Target, acylphosphatase: MNTYKLIVTGRVQKVGYRRFVIEMAETLGYRGYVKNTTDGNVEVVINASYEEDLEFFISKLYDGSMFSHVEDVTCQKIDSCIFRSFEKRS

Starting binder, a nanobody (VHH): QVQLVESGGGLVQPGGSLRLSCAASGFDELPVDVLEGGWFRQAPGQGLEAVAAIDLDFDFSYYADSVKGRFTISRDNSKNTLYLQMNSLRAEDTAVYYCAADARPRGSPGSRILYWGQGTLVTVSS

In silico complex, binder last:
């Protein structure tokens, strides 16, 4: 089980994007969190055991909410932290 | 061939209510999946503002802060119709309201197409 930090850039704050991420992650069974960053981006941290699950999650991040527009998603493997749910952090 | 037709706009006093409807047609013939339906508005001299949307795959709704608790978006799949219930209307809600549908072409998962209605005018006058 690996932990990945994703940074989503674009028009992604104040457009329903975090709610989209929470609902998508809960429906599809991903664990982690989402929060806004102070520089106008969205940070998403997830657990994934397989690269295929990570790639699928990233593809769904690009779908986004109706009001959002994702320009880029960066991905970094970070120190392991296992989550029991998917939650909103501020 | 795709049509989004808004109705239900009009003149209403502050504190009143209106229900906007958006009837959709023409999507069945296209190789697209409609992902979301929503409402935008534009007041005179202002930019376009997102008001409310509903995600059709994950079945959740979201709202602009300015309308939370007052507006409710909903849908009736049997009629291919999207609704916006607007309660406790204020003068600042005066705008042309546009229905929109966000679709994805099959075979192109990263692409999105927005379809727009013609708009319906809502005037809140005191």
């Amino acid at each position: 089980m690996n932990t990945y930090k994703l940074i989503v850039t674009g028009r992604v704050q104040k457009v329903g994007y975090r709610r989209f991420v929470i609902e998508m992650a809960e429906t599809l069974g991903y664990r982690g969190y989402v929060k806004n960053t102070t520089d106008g981006n969205v940070e998403v941290v997830i657990n994934a055991s397989y690269e295929e699950d990570l790639e699928f999650f990233i593809s769904k991040l690009y779908d986004g909410s109706m009001f959002s527009h994702v320009e880029d998603v960066t991905c970094q493997k970070i120190d392991s932290c296992i989550f029991r749910s998917f939650e909103k952090r501020s | 061939q795709v049509q989004l037709v808004e109705s239900g706009g009009g003149l209403v006093q502050p504190g009143g209510s209106l229900r906007l409807s958006c009837a959709a047609s023409g999507f069945d013939e296209l190789p697209v999946d409609v992902l979301e339906g929503g409402w935008f508005r534009q007041a005179p001299g202002q930019g376009l503002e997102a008001v409310a949307a509903i995600d059709l795959d994950f079945d959740f709704s979201y709202y602009a802060d300015s309308v939370k608790g007052r507006f409710t978006i909903s849908r009736d799949n049997s009629k291919n119709t999207l609704y916006l219930q607007m309660n406790s209307l204020r003068a600042e809600d005066t705008a042309v309201y546009y229905c929109a549908a966000d679709a994805r072409p099959r075979g192109s998962p990263g692409s999105r197409i927005l379809y727009w209605g013609q708009g319906t005018l809502v005037t809140v006058s005191s």

The site combines target helices, carrying residues such as F20, E23, K60 and D63, with loops that present G16, S65, M66 and F67. At the start, binder E36, F40, A50, A53 and Y62 gather around target M66 and F67. Binder F58 and F60, in the CDR2 loop, lie against the helices, while R104 and R112 in CDR3 reach target D63. Numbering is sequential along each chain and follows no antibody scheme.

All structures and binding effects described here are computed by a structure prediction model, and none is measured at the bench. Each step makes its swaps in the current lead, the best design so far.

## Step 1: R112->Y

What happens when R112->Y puts an aromatic ring in the binder's CDR3?

Prediction: The swap is expected to weaken binding. Binder R112 hydrogen-bonds to the backbone of target D63 and S65, whereas the tyrosine variant cannot be placed with confidence. A flexible donor probably suits these backbone groups better than a rigid ring. R112 stays.

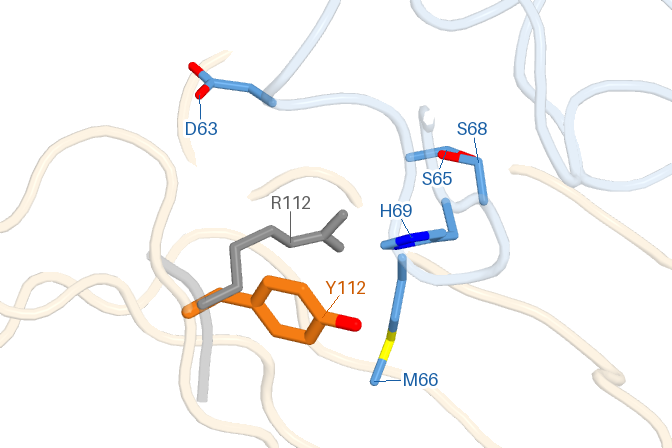
R112->Y laid onto the earlier pose, with the old side chain gray, the new one orange, and target residues including D63, S65 and M66 blue. Each close-up shows one of several predicted models, with close polar atoms joined by dashes; a bond that most other predictions lack is treated as absent in the text.

## Step 2: G37->V and F60->M

How does the binder fare with G37->V in CDR1 and F60->M in CDR2?

Prediction: The pair is inferior by the score and is dropped. Binder G37 only grazes target M66, while F60 rests on target F20 and E23. No reliable complex emerges after the swaps. Losing the ring against F20 could matter, but so could stiffening the loop with valine.

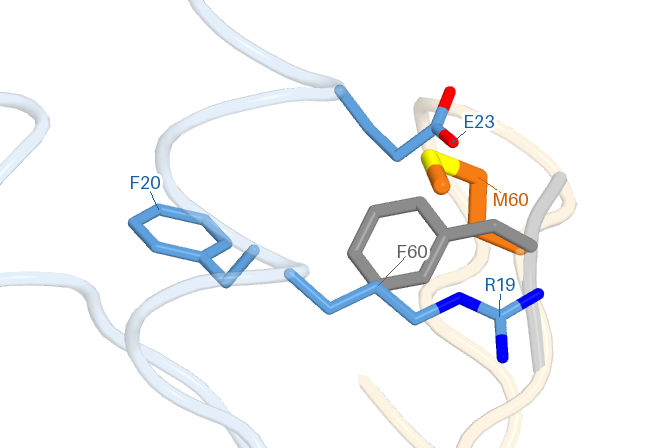
F60->M overlaid on the earlier pose, with target R19, F20 and E23.

## Step 3: G38->Y and F60->Y

What if the binder takes two tyrosines, through G38->Y in CDR1 and F60->Y?

Prediction: Modelled binding weakens, so the current lead stands. The variant has no dependable pose. Tyrosine preserves the ring that binder F60 lays on target F20, but it adds considerable bulk at G38, which only brushes target M66. Crowding there is plausible, although neither swap is tested alone.

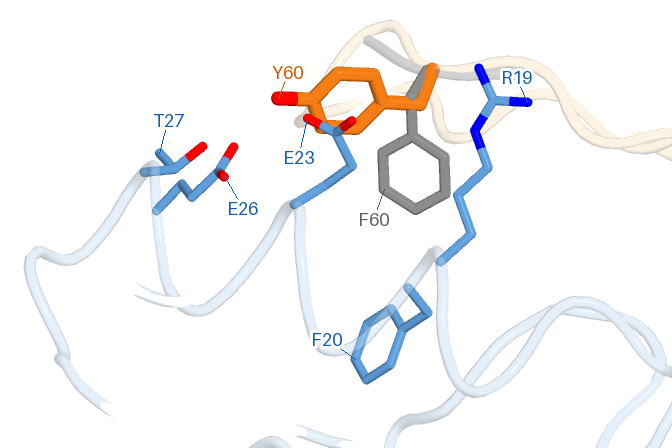
F60->Y on the earlier pose, near target R19, F20, E23, E26 and T27.

## Step 4: G38->Y and Y62->H

What does G38->Y do when paired with Y62->H in the binder's CDR2?

Prediction: This combination is also predicted to weaken binding and is set aside. Binder Y62 touches target G16, S65 and F67 and hydrogen-bonds to the M66 backbone. The shorter histidine may not span that patch, but the new placement is uncertain and the bulk at position 38 remains a suspect.

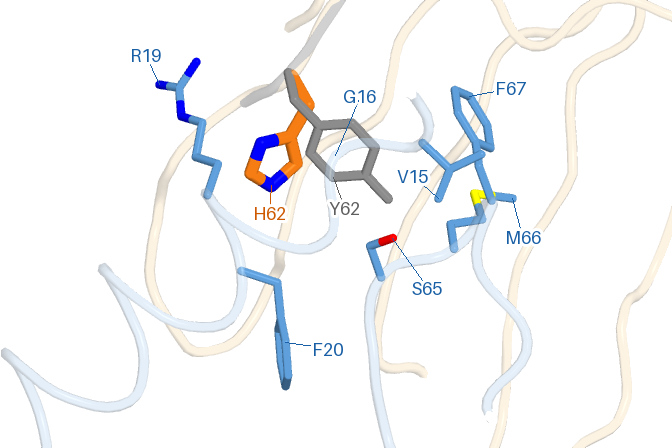
Y62->H on the earlier pose, among target residues including G16, S65, M66 and F67.

## Step 5: E36->M and G38->H

How does the binder's CDR1 respond to E36->M with G38->H?

Prediction: By the score, the result is inferior, and neither swap is kept. Binder E36 lies against target S65 and M66 and hydrogen-bonds to the M66 backbone. The variant finds no convincing fit. It may miss the acidic group, or histidine may crowd the space glycine leaves beside M66.

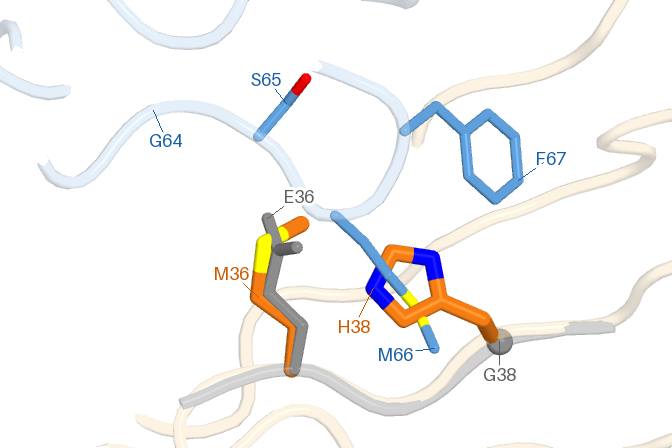
E36->M and G38->H on the earlier pose, beside target G64, S65, M66 and F67.

## Step 6: G37->M and F58->Y

What follows from G37->M in CDR1 together with F58->Y in CDR2?

Prediction: The pair is predicted to strengthen binding and becomes the current lead. Binder M37, like the glycine, only skims target M66. The ring at position 58 moves from target M24, T27 and K60 to L28 and F56. Binder F60 gains contact with target M24 and T27, and binder D55 forms a salt bridge with target K60.

In exchange, binder E36 leaves target S65, binder A53 leaves target F67, and the backbone of binder S61 loses its hydrogen bond to target R19. Broader packing across the helices may explain the gain, but neither swap can be credited alone.

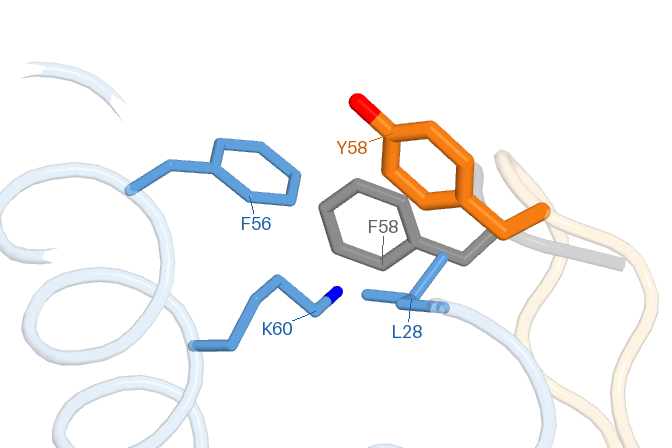
F58->Y with the old binder laid onto the new pose, near target L28, F56 and K60.

## Step 7: P109->I

Does P109->I, in the binder's CDR3, make a difference?

Prediction: It is expected to weaken binding, and the current lead is unchanged. Binder P109 has no lasting contact with the target, and the isoleucine variant has no trustworthy pose, so contacts do not explain the result. Proline may help shape the loop in this design.

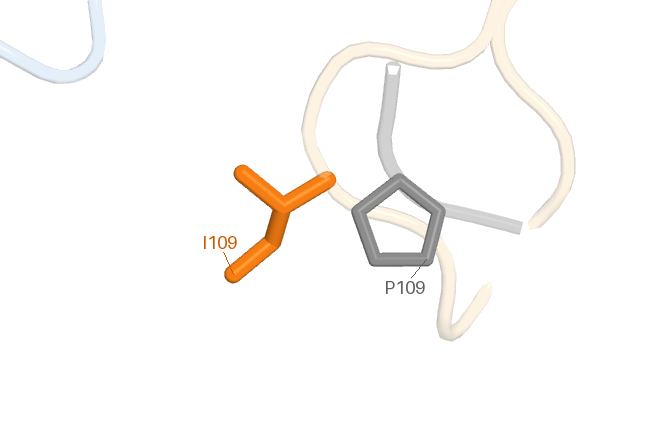
P109->I, with no target residue close enough to be drawn.

## Step 8: S61->D

What is the effect of adding a negative charge to CDR2 with S61->D?

Prediction: The variant is inferior by the score, so serine remains. Binder S61 lightly touches target E23, and with aspartate the complex becomes uncertain. Repulsion between the two acidic side chains is a reasonable inference.

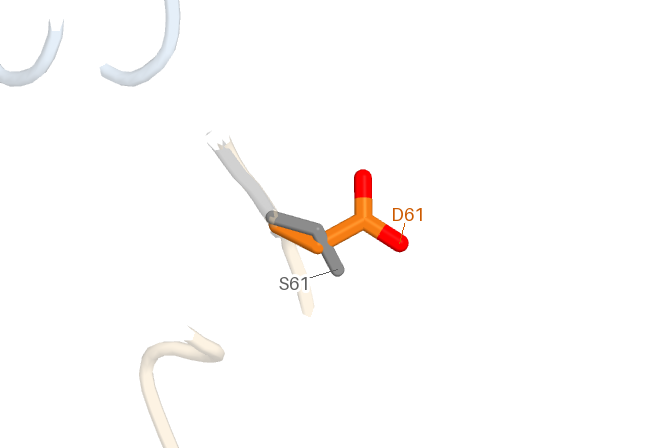
S61->D on the earlier pose, with no target residue near enough to appear.

## Step 9: G38->F and S61->T

How do G38->F in CDR1 and S61->T in CDR2 work together?

Prediction: They weaken predicted binding greatly and are discarded. Binder G38 and S61 make only glancing contact with target M66 and E23, respectively, and the variant cannot be positioned reliably. Every design with a ring at position 38 has lost ground. That suggests little room there, though each carries a second swap.

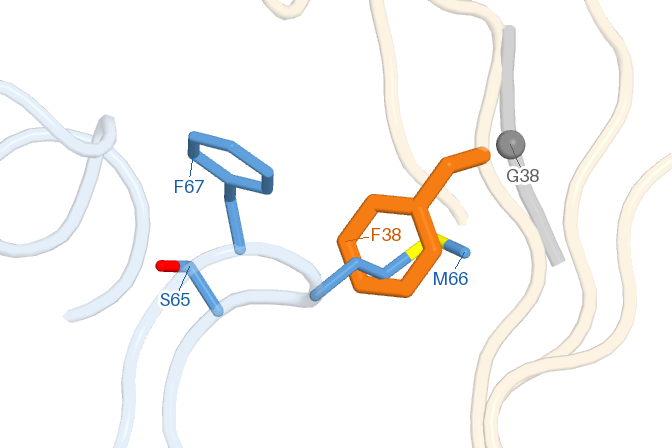
G38->F on the earlier pose, facing target S65, M66 and F67.

## Step 10: D55->N

What happens when D55->N turns an acid in CDR2 into a neutral amide?

Prediction: The design is far superior by the score and takes over as the current lead. Binder D55 forms a salt bridge with target K60, whereas N55 merely brushes target F20. Binder Y58 shifts from target L28 and F56 to F20, and binder F60 leaves target M24. Meanwhile, binder E36 and A53 regain target S65 and F67, respectively.

A salt bridge does not always repay the cost of taking charged groups out of water. Here the neutral amide may let the whole interface settle more comfortably.

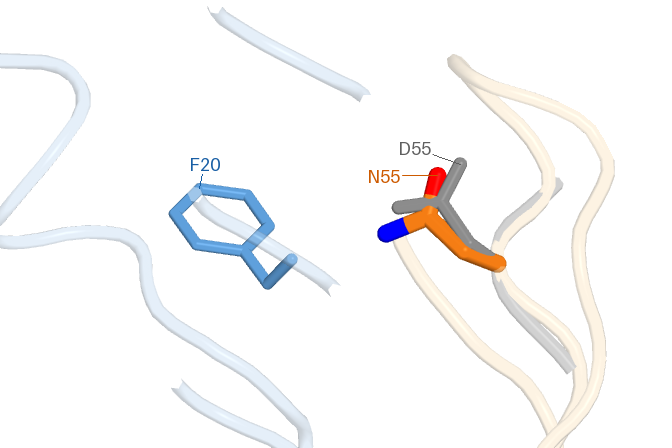
D55->N beside target F20, with the old binder laid onto the new pose.

## Step 11: E36->L

How does a hydrophobic side chain fare in CDR1, with E36->L made alone?

Prediction: Computed binding weakens sharply, and the swap is rejected. Binder E36 contacts target S65 and M66, including the M66 backbone, while the leucine variant yields no credible complex. Although M66 is hydrophobic, position 36 seems to need a polar or acidic group, perhaps because it also faces the loop's polar backbone.

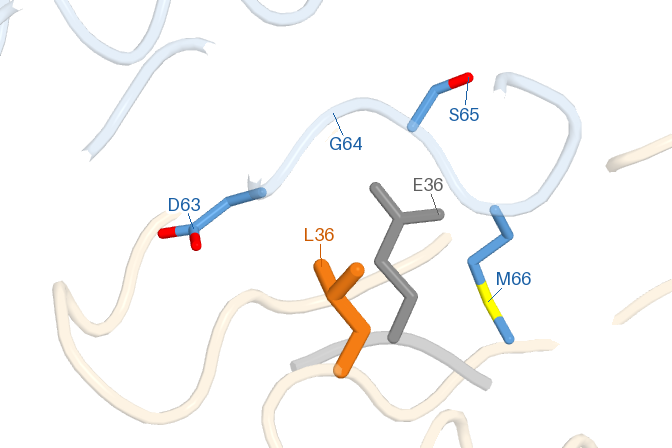
E36->L near target D63, G64, S65 and M66.

## Step 12: L35->N and A100->Y

What comes of combining L35->N in CDR1 with A100->Y in CDR3?

Prediction: The score marks this pair as far inferior, and the current lead holds. Binder L35 rests against target D63, a contact N35 does not sustain. Binder Y100 presses on target M66, which alanine hardly reaches. However, binder D102 loses its contact with M66, binder Y62 loses its hydrogen bond to the M66 backbone, and binder A53 leaves target F67. The ring may displace its neighbours, though the loss of leucine could also contribute.

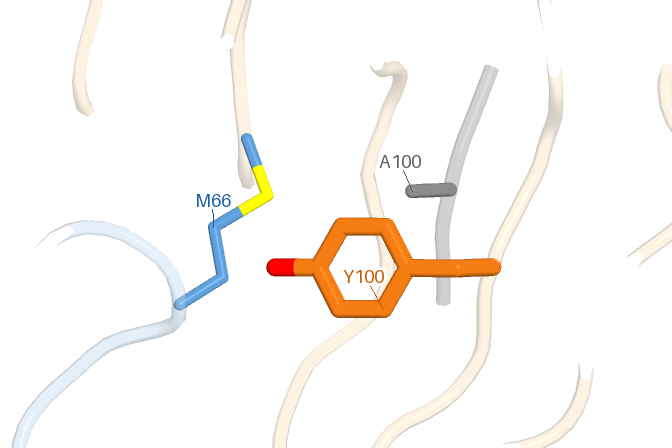
A100->Y next to target M66.

## Step 13: E36->D and P109->I

What do E36->D in CDR1 and P109->I in CDR3 do as a pair?

Prediction: They are expected to strengthen binding, and both are carried forward. Binder D36 keeps the negative charge and the contact with target M66, but gives up target S65 and the backbone hydrogen bond, so that bond appears dispensable. Unlike proline, binder I109 settles on target S59 and Y62. Elsewhere, the binder's own Y62 loses target G16.

Isoleucine against an aromatic ring is a plausible source of the gain. Yet P109->I alone is unfavourable in step 7, so any benefit probably depends on D36, N55 or both.

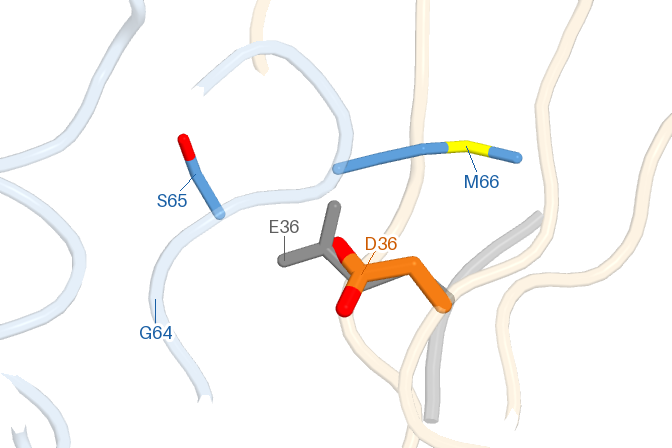
E36->D alongside target G64, S65 and M66.

## Step 14: D102->L and R112->N

What if CDR3 sheds two charges, through D102->L and R112->N?

Prediction: The variant is superior by the score and becomes the current lead. Binder L102 touches target M66 as aspartate does, but offers it a nonpolar surface, and binder A100 and L114 now close in on M66 too. Binder R112 hydrogen-bonds to the backbone of target D63, S65, M66 and S68, whereas N112 bonds to that of target Y62 and D63.

A more hydrophobic pocket with continued backbone bonding may outweigh a new approach of like charges, between binder D57 and target D63. The share of each swap is unknown.

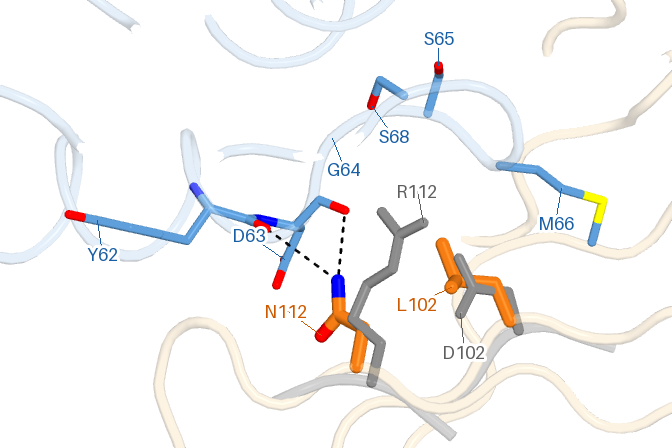
R112->N and D102->L with target Y62, D63, G64, S65, M66 and S68.

## Step 15: Y58->F and R104->T

How does the binder respond to Y58->F in CDR2 and R104->T in CDR3?

Prediction: Binding is predicted to weaken greatly, so neither is adopted. Either ring at binder position 58 covers target F20, E23, M24 and T27. Binder R104 lies against target D63 and forms a salt bridge with it, while T104 holds no stable contact.

The lost bridge is the likelier cause, although the missing hydroxyl cannot be excluded. Relieving the like charges near target K60 and D63 apparently does not compensate.

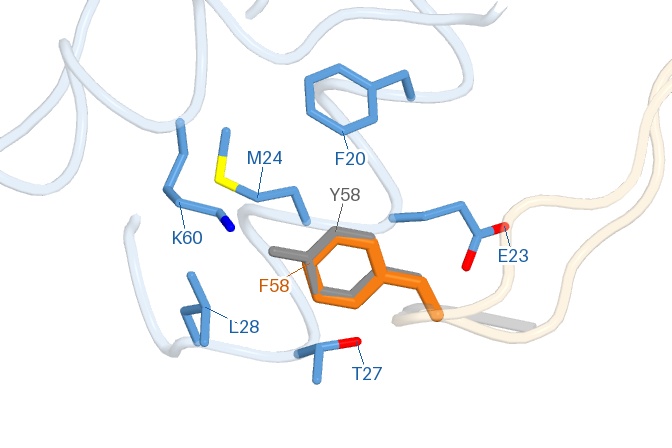
Y58->F among target F20, E23, M24, T27, L28 and K60.

## Step 16: D36->I and F60->Q

What results from D36->I in CDR1 with F60->Q in CDR2?

Prediction: This design is far inferior by the score and is not kept. Binder D36 meets target M66, and binder F60 lies across target R19, F20 and E23. After the swaps, no pose is dependable. Either could be responsible, since other variants lacking the acid at 36 or the phenylalanine at 60 also lose ground.

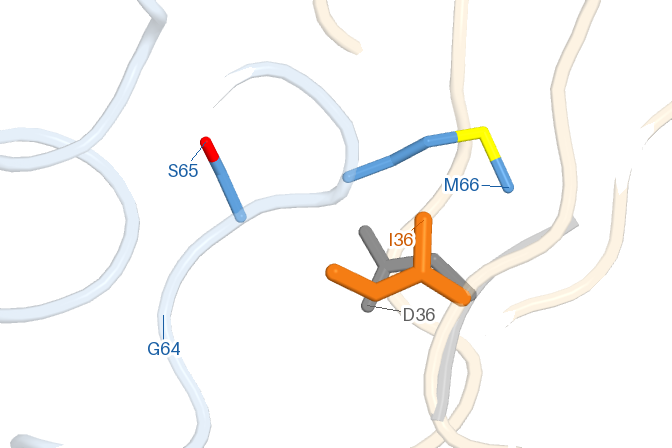
D36->I on the earlier pose, by target G64, S65 and M66.

## What this target wants

The best design comes from step 14 and is far superior to the start by the score. It carries E36->D, G37->M, D55->N, F58->Y, D102->L, P109->I and R112->N.

Final binder: QVQLVESGGGLVQPGGSLRLSCAASGFDELPVDVLDMGWFRQAPGQGLEAVAAINLDYDFSYYADSVKGRFTISRDNSKNTLYLQMNSLRAEDTAVYYCAALARPRGSIGSNILYWGQGTLVTVSS

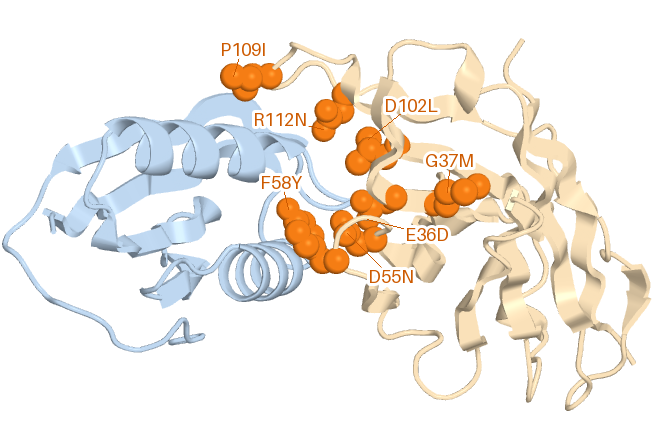
The whole final complex, with the target pale blue, the binder pale orange, and side chains that differ from the start as orange spheres.

The predictions favor a largely hydrophobic cradle for target M66 and F67. In the confidently modelled final interface, binder F40, A50, A53, Y62, A100, L102 and L114 provide it, with an acidic residue alongside at position 36. On the target helix carrying F20 and E23, they favor aromatic rings at binder positions 58 and 60, with neutral asparagine at 55.

Around target D63, the favored design offers a salt bridge from binder R104, packing from L35 and backbone hydrogen bonding from N112, while binder I109 covers target S59 and Y62.

The predictions argue against a hydrophobic side chain at binder position 36, aspartate at 55 or 61, and tyrosine at 112. With less certainty, because the swaps come in pairs, they also discourage rings at 38 or 100 and the replacement of binder L35, F60, Y62 or R104.